# An antibody Fv against a Nocardioides immunity protein

The starting design is an antibody Fv set against a contact-dependent growth inhibition system immunity protein from Nocardioides, possibly a single domain of it. All structures and binding outcomes here come from computation, not measurement.

Target: MPTLSEFVAGFLHQDWPDDFATVDDVAREYLALEPHKASTLARDVRTLLDGDHSEDDLRRILEGLGSQYWPPGDGITHREYLQGLLRIAETGGPASRE

Starting design: VH: QVQLVESGPGLVQPSQSLSITCTVSGFSLTDYAVHWVRQSPGKGLEWLGVIFGSGDTYYNAAFISRLSITKDNSKSQVFFKMNSLQPNDTAVYYCDRGDPGKSGLAYWGQGTLVTVSA VL: DVLMTQSPLSLPVSLGDQASISCRSSQTVQRSNGINYLEWYLQKPGQSPKLLIYKGSNRAYGVPDRFSGSGSGTDFTLKISRVEAEDLGVYYCFQVYQPNFTFGGGTKLEIK

Predicted structure:
């Protein structure tokens, strides 16, 4: 999961709440800076969602990548966060580059 | 006009199962998580579990062996089933809505009292 | 499990007083990003709990500014700058730092 790892380590760091009002804006900024990575981000997220992972497995994977976002504190699961991230990657990527 | 309404049996005999239906309106169960919380004189407020828009569930570890939360999105109903009730399971049972991207349980049902006879 | 301990158990006040309610957790509920995963609820007599504060210090929609949350890590305080009759009831803290999510035992705000 090279693109997901790069996104989490570089953009979901301990200071992300200082720079972004919502976690979704973090993903939008990453893809604004790296629009060519939308498809590989979507692939990596989809691979994770399609795996046989429990909520606790997804938590451990994202924390292991260095994530500083806690989805249950926003009333959603790690799976629901990843589903939202997939949607952003699929709608904010190559289609926005004419 | 978000509303959640619990409907339960009132009285349950020891060792029997409890079934409560949470009927929701003003939102879609595919978009929002529903939590279950109970309140008793002995243990106060206890979080019991959650079913998410996706259908994924998480249970309080103390209840996981006897608790099942399911739903029917088309009927706007969430189903709470707990087995092997004892008198200390007497409580008011609530269903609550969480919000995607927001913190906190902003919407609560009025609750339904379940009494387990001694 | 994260144990949430509230004090006092009962807080008698006169209307117009300032009130302070404490919540202590058995381990941190603050993540390294600085966010405190701590909520406050009020349950008025005969009603369901109502969300007051989330993430330690943010007021929920419609909550008056006389309510304020403060603290971090393991120690949190809810303050009411001027108690009104509608503020009477039981206050609960609640952690969403890790499952099982857990409530405090409650603090009853009541008239002297």
């Amino acid at each position: 999961m090279p693109t997901l790892s790069e996104f989490v380590a570089g953009f979901l760091h301990q200071d992300w709440p200082d720079d972004f009002a919502t976690v979704d804006d973090v993903a939008r900024e990453y893809l604004a800076l790296e629009p060519h990575k939308a498809s590989t981000l979507a692939r990596d997220v989809r691979t994770l969602l399609d795996g046989d992972h429990s909520e606790d497995d997804l938590r451990r994977i994202l924390e292991g990548l260095g994530s500083q976002y806690w989805p249950p504190g926003d009333g959603i699961t790690h799976r629901e966060y990843l589903q939202g991230l997939l949607r952003i990657a699929e709608t904010g990527g190559p289609a926005s580059r004419e | 006009q978000v509303q959640l309404v619990e409907s339960g049996p009132g009285l349950v005999q020891p060792s029997q199962s409890l079934s409560i239906t949470c009927t929701v309106s003003g939102f879609s169960l595919t978009d929002y998580a529903v939590h279950w919380v109970r309140q008793s004189p002995g243990k106060g407020l206890e979080w019991l579990g959650v079913i998410f828009g996706s259908g994924d569930t998480y249970y309080n570890a103390a209840f996981i062996s006897r608790l099942s939360i399911t739903k029917d999105n088309s009927k706007s109903q969430v189903f709470f089933k707990m087995n092997s009730l004892q008198p200390n399971d007497t409580a008011v049972y609530y269903c609550d809505r969480g919000d995607p991207g927001k913190s906190g349980l902003a919407y609560w049902g009025q609750g339904t009292l379940v009494t387990v006879s001694a | 499990d994260v144990l949430m301990t509230q004090s006092p158990l009962s807080l008698p006040v006169s209307l117009g007083d300032q009130a302070s309610i404490s919540c202590r957790s058995s381990q941190t509920v603050q993540r390294s990003n600085g966010i405190n995963y701590l909520e406050w609820y009020l349950q008025k007599p005969g009603q369901s709990p109502k969300l007051l504060i989330y993430k330690g210090s943010n007021r929920a929609y419609g909550v008056p500014d006389r309510f304020s949350g403060s603290g971090s890590g393991t120690d949190f305080t809810l303050k009411i700058s001027r108690v009104e009759a509608e503020d009477l009831g039981v206050y609960y803290c609640f952690q969403v730092y890790q499952p099982n999510f857990t409530f405090g035992g409650g603090t009853k705000l009541e008239i002297k």

H: and L: mark the binder's heavy and light chains, and unprefixed residues are the target's. Numbering runs sequentially along each chain, without an antibody scheme.

The light chain surrounds the target's loop residue W70, reaches Q14, P17 and Q68 with CDR-L1, and pairs L:K55 with D74. The heavy chain covers G73 and D74 with CDR-H3, and E55, I76, T77 and E80 with CDR-H2. Each step alters the baseline, the best design so far.

## CDR-L1 and the heavy-chain loops

Is binding lost with H:F52->R, H:S103->Y, L:S32->D and L:I35->V?

Prediction: Yes, binding declines, and no reliable pose emerges. In the baseline, H:F52 (CDR-H2) lies against I76, T77 and E80, and H:S103 (CDR-H3) hydrogen-bonds to the G73 backbone. In CDR-L1, L:S32 bonds to Q68 and L:I35 rests on P17. Trading a ring for a charge beside nonpolar I76 may hurt, but no change is tested alone.

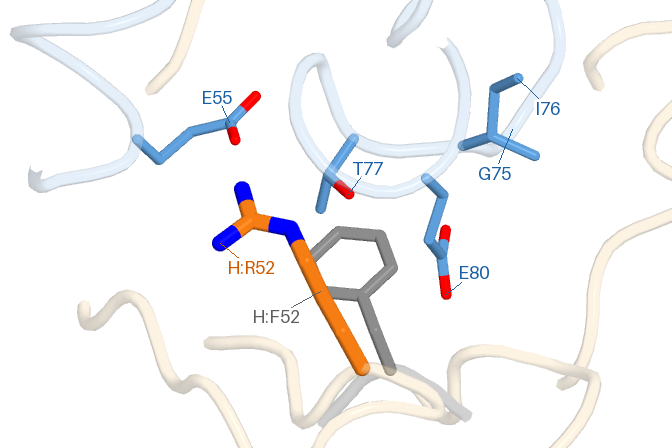
H:F52->R is overlaid on the earlier pose near I76, T77 and E80, with the old side chain gray, the new one orange and target residues blue. Each close-up shows one of several predicted models, with close polar atoms joined by dashes; some don't hold up in repeat predictions, and the text doesn't count them.

Does L:N33->F bring about stronger binding than the baseline's?

Prediction: No, binding weakens. This CDR-L1 asparagine touches Q14 and P17 and hydrogen-bonds to the Q68 backbone. The variant cannot be placed with confidence, perhaps because a rigid ring is too bulky for that nook.

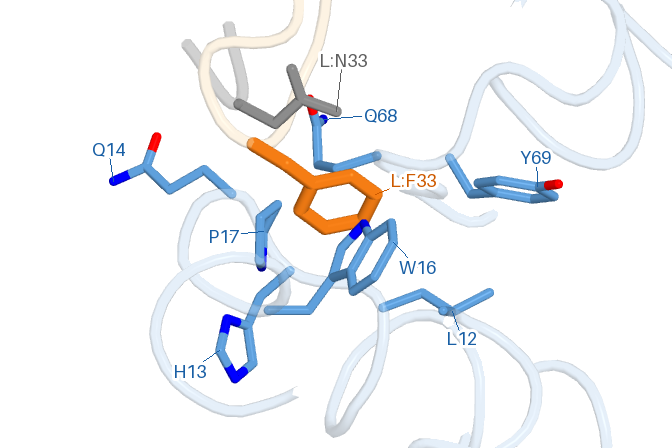
L:N33->F is overlaid on the earlier pose beside Q14, P17 and Q68.

With H:S54->D, H:D99->Q, H:P100->R and L:N33->I, would you call the result a stronger or weaker binder?

Prediction: Stronger, and this becomes the baseline. In CDR-H2, where serine only grazed E80, H:D54 hydrogen-bonds to T77 and, through backbone, to E80, despite their like charges. In CDR-H3, H:R100 keeps proline's contact with I76 and adds a salt bridge to E80, though it nears the positive R87. H:Q99 stays marginal, but removes a negative charge near D74.

L:I33 gives up asparagine's hydrogen bond and nestles against Q14, Q68 and Y69, so nonpolar character alone probably does not explain phenylalanine's result. Elsewhere, H:F52 gains P72 and H:S103 loses its bond to G73. The changes share the credit.

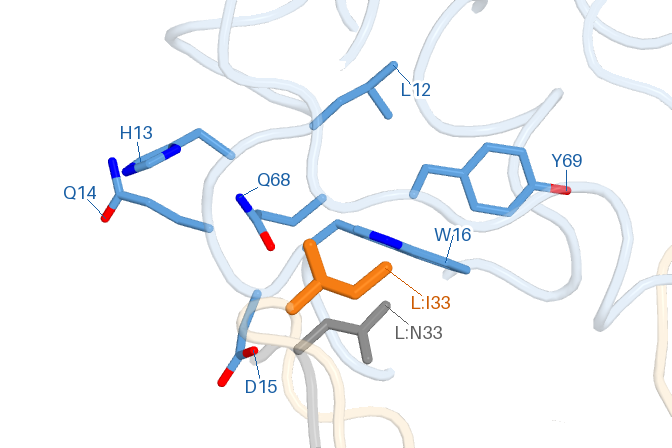
L:N33->I is shown with Q14, Q68 and Y69.

## CDR-H3 and CDR-H2 along D74 to E80

Is binding lost with H:Q99->Y?

Prediction: Yes, it declines, leaving no dependable pose. The glutamine only brushes D74 and G75, so lost contacts explain little. A large ring might disturb the shape of CDR-H3.

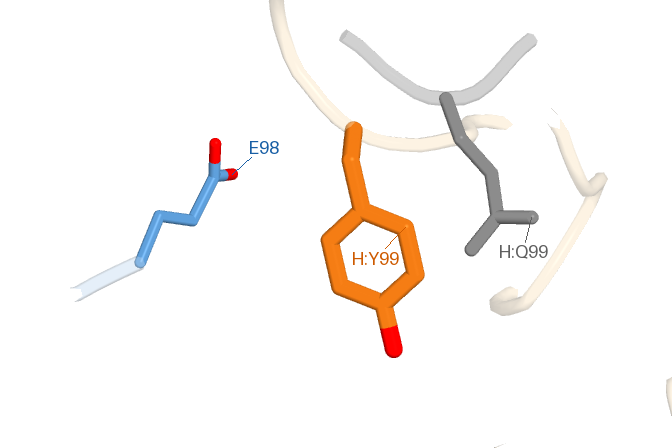
H:Q99->Y is shown with the target's E98.

Do H:G53->Y, H:Y58->D, H:R100->G and L:V96->G bring about stronger binding?

Prediction: No, binding weakens sharply, and the complex becomes uncertain. In the baseline's CDR-H2, the H:G53 backbone bonds to E80, while H:Y58 bonds to E55 and leans on W70 and P72. Aspartate there would face the acidic E55. Glycines remove the H:R100 salt bridge and may loosen CDR-L3, where the L:V96 backbone holds W70. Any of these could be costly.

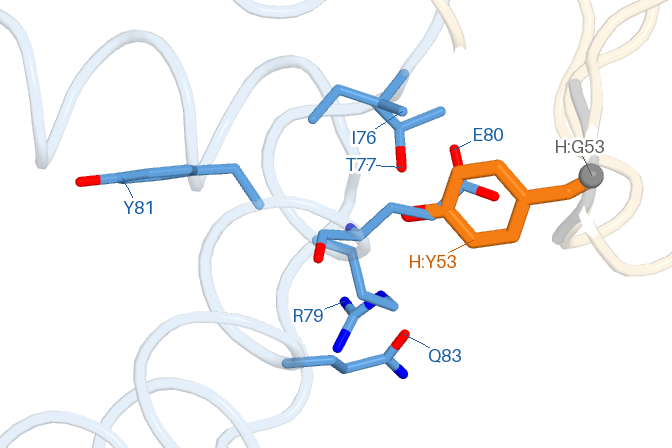
H:G53->Y is overlaid on the earlier pose near T77, R79 and E80.

If H:G53->Y alone is made, is the result a stronger or weaker binder?

Prediction: Much weaker, again without a trustworthy pose. This change is enough for a large loss, though that does not clear its earlier companions. Glycine probably lets CDR-H2 approach the helix carrying E80 more closely, or bend more tightly, than tyrosine allows.

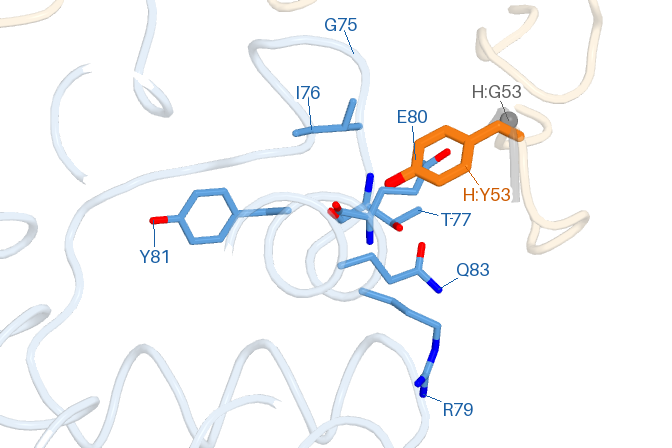
H:G53->Y is overlaid on the earlier pose among I76, T77, E80 and Q83.

## Around W70, P72 and G73

Is binding lost with H:S103->T and L:Y37->W?

Prediction: Yes, it falls steeply, and no convincing pose remains. L:Y37 in CDR-L1 sits against W70 and G73, while H:S103 now just skims G73 and D74. Both replacements add bulk near G73, so crowding is plausible, though either could be responsible.

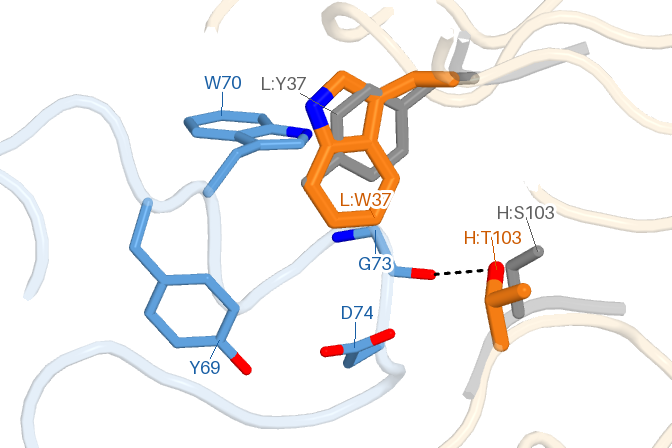
L:Y37->W and H:S103->T are shown with W70, G73 and D74.

Do H:Y32->L, H:F52->S, H:D56->S and H:K102->R strengthen binding?

Prediction: No, binding is far weaker, with the placement unresolved. H:Y32 (CDR-H1) hardly reaches E98, and H:K102 (CDR-H3) only grazes G73 and D74. Replacing H:D56 in CDR-H2 should ease repulsion from E55. The likeliest cost is shrinking H:F52, whose ring covers P72, G75, I76 and T77, but that is an inference.

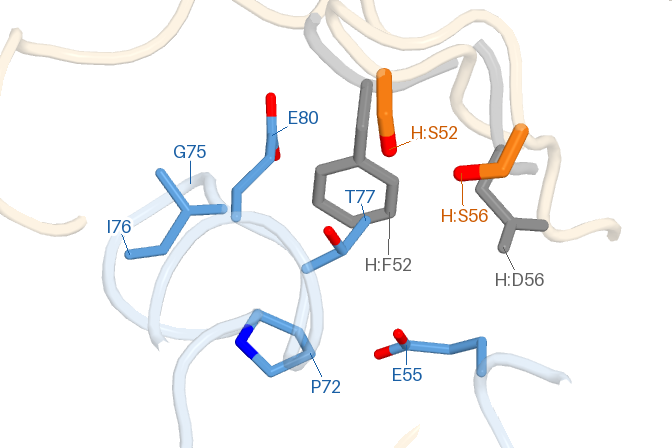
H:F52->S and H:D56->S are overlaid on the earlier pose near E55, P72 and I76.

Would H:F52->W with L:Y97->S make a stronger or weaker binder?

Prediction: Much weaker, with no credible pose. Tryptophan may overfill the patch that H:F52 covers. L:Y97 in CDR-L3 bonds to W70 through its backbone, which serine could also do, but the ring may support the loop. The two effects cannot be separated.

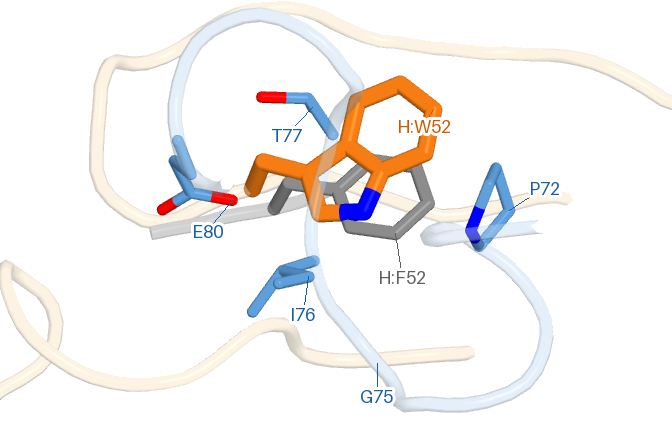
H:F52->W is overlaid on the earlier pose beside P72, G75, I76 and T77.

Is binding lost with H:S103->G?

Prediction: No, it's gained, and the change is carried forward. Like serine, glycine makes only glancing contact with G73 and D74, and the H:R100 salt bridge to E80 actually disappears. The contacts do not explain the gain. Glycine may let CDR-H3 settle more easily, which would fit the declines in variants carrying tyrosine or threonine here.

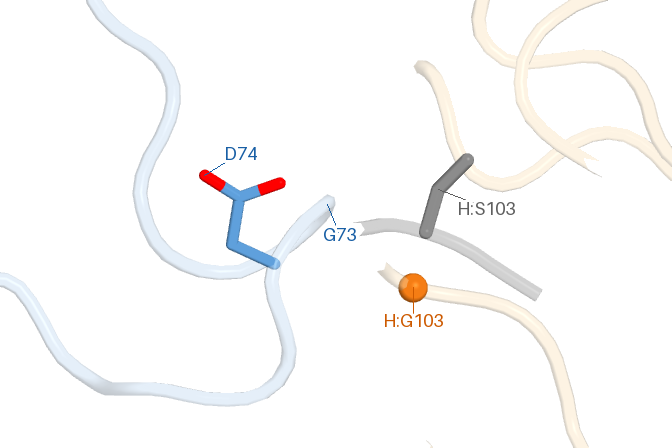
H:S103->G is shown with G73 and D74.

## The E80 helix, CDR-H3 and CDR-L3

Do H:D54->N and L:Q98->E bring about stronger binding?

Prediction: No, binding weakens greatly, and the pose is in doubt. Asparagine should relieve repulsion from E80, but may be a poorer hydrogen-bond acceptor for T77 than H:D54. Glutamate adds a charge in CDR-L3, where L:Q98 lightly touches W70. Either might outweigh the relief.

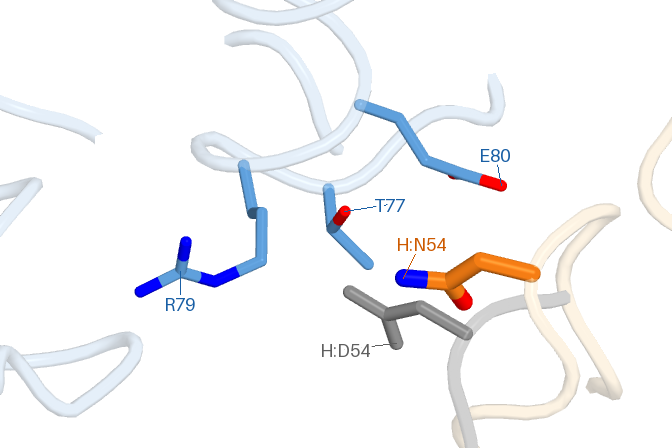
H:D54->N is shown with T77, R79 and E80.

Do H:Y32->L and H:R100->L give a stronger or weaker binder?

Prediction: Weaker. Position H:32 has no lasting target contact before or after. In this baseline H:R100 rests against the target's R97, whereas leucine finds no stable partner. Leucine also cannot bridge to E80, which may matter, although H:L32 could act indirectly.

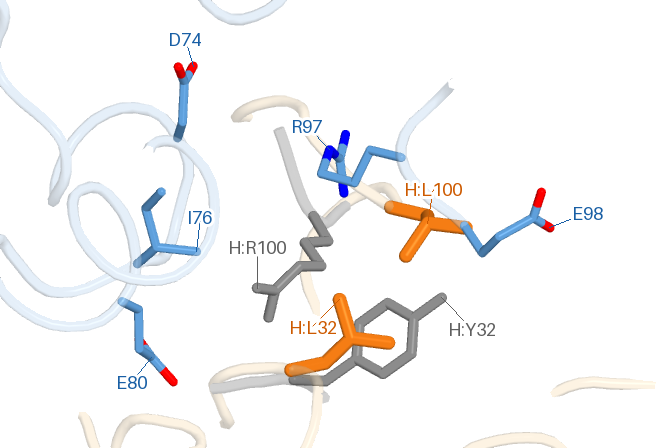
H:R100->L and H:Y32->L are shown with I76, E80 and R97.

Is binding lost with L:V96->T?

Prediction: Yes, binding declines. The backbone bond from this CDR-L3 position to W70 survives, yet H:Y58 loses both its hydrogen bond and its packing with E55. Swapping a methyl for a hydroxyl may shift the loops enough to be felt on the other chain.

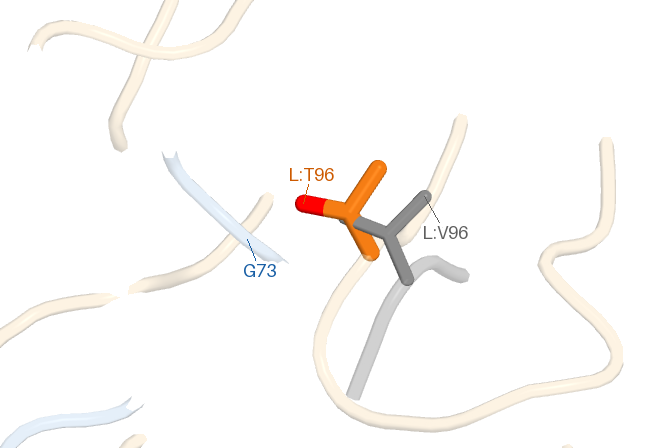
L:V96->T is shown with G73.

Do H:A106->D and L:N100->P bring about stronger binding?

Prediction: Yes, stronger binding results, and both enter the baseline. Neither position, in CDR-H3 and CDR-L3 respectively, makes persistent target contact before or after, but H:R100 regains its salt bridge to E80. Proline may stiffen CDR-L3 and aspartate may help organize CDR-H3, though neither is tested alone.

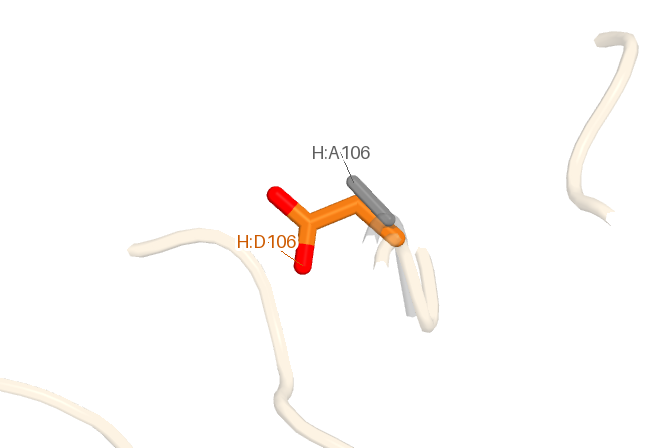
H:A106->D is shown, with no target residue close enough to draw.

With H:G53->N, H:D54->I, L:S32->T and L:Y97->M, is the binder stronger or weaker?

Prediction: Far weaker, with no well-defined pose. H:G53, now only brushing E80, acquires a side chain, and isoleucine cannot reproduce the H:D54 side-chain bond to T77. Threonine adds bulk where L:S32 bonds to the H13 backbone, and methionine replaces L:Y97 beside W70. The glycine is a suspect, given the result with tyrosine, but the cause is unresolved.

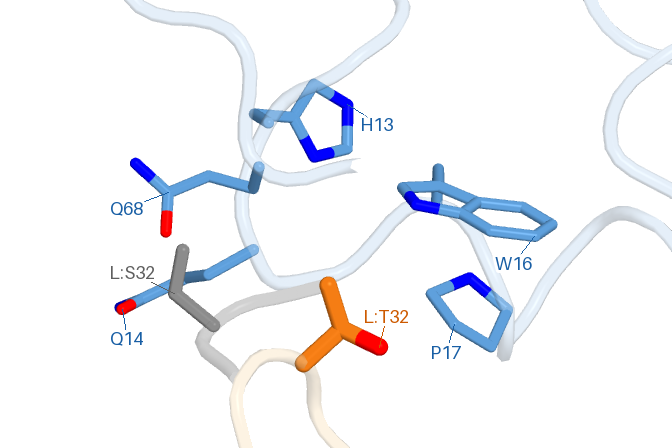
L:S32->T is shown with H13, Q14 and Q68.

## The whole interface

The best design carries H:S54->D, H:D99->Q, H:P100->R, H:S103->G, H:A106->D, L:N33->I and L:N100->P. It is predicted to bind far better than the start, with moderate confidence in the interface.

Final design: VH: QVQLVESGPGLVQPSQSLSITCTVSGFSLTDYAVHWVRQSPGKGLEWLGVIFGDGDTYYNAAFISRLSITKDNSKSQVFFKMNSLQPNDTAVYYCDRGQRGKGGLDYWGQGTLVTVSA VL: DVLMTQSPLSLPVSLGDQASISCRSSQTVQRSIGINYLEWYLQKPGQSPKLLIYKGSNRAYGVPDRFSGSGSGTDFTLKISRVEAEDLGVYYCFQVYQPPFTFGGGTKLEIK

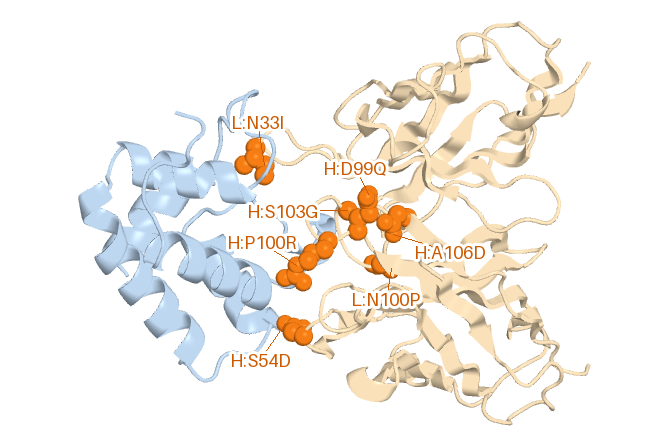
The final complex shows the target in pale blue, the binder in pale orange and side chains that differ from the start as orange spheres.

What does this target want? The predictions favor enclosing W70 with L:R31, L:Y37, L:P99, L:F101 and H:Y58, backed by backbone bonds from L:V96 and L:Y97. They favor phenylalanine at H:52 over P72 and I76, and aliphatic side chains at L:33 and L:35 against W16.

The acidic residues are met by L:K55 and the H:G101 backbone at D74, H:R100 at E80, and the H:Y58 hydroxyl at E55. H:D54 supplies an acceptor for T77, and L:S32 a small polar partner for the H13 backbone. Many of these preferences rest on modelled contacts or grouped changes.

Single changes give the clearest predictions: keep glycine at H:53 and H:103, and avoid tyrosine at H:53 or H:99, phenylalanine at L:33 and threonine at L:96. Overall, the modelling favors close-fitting loops over added aromatic bulk.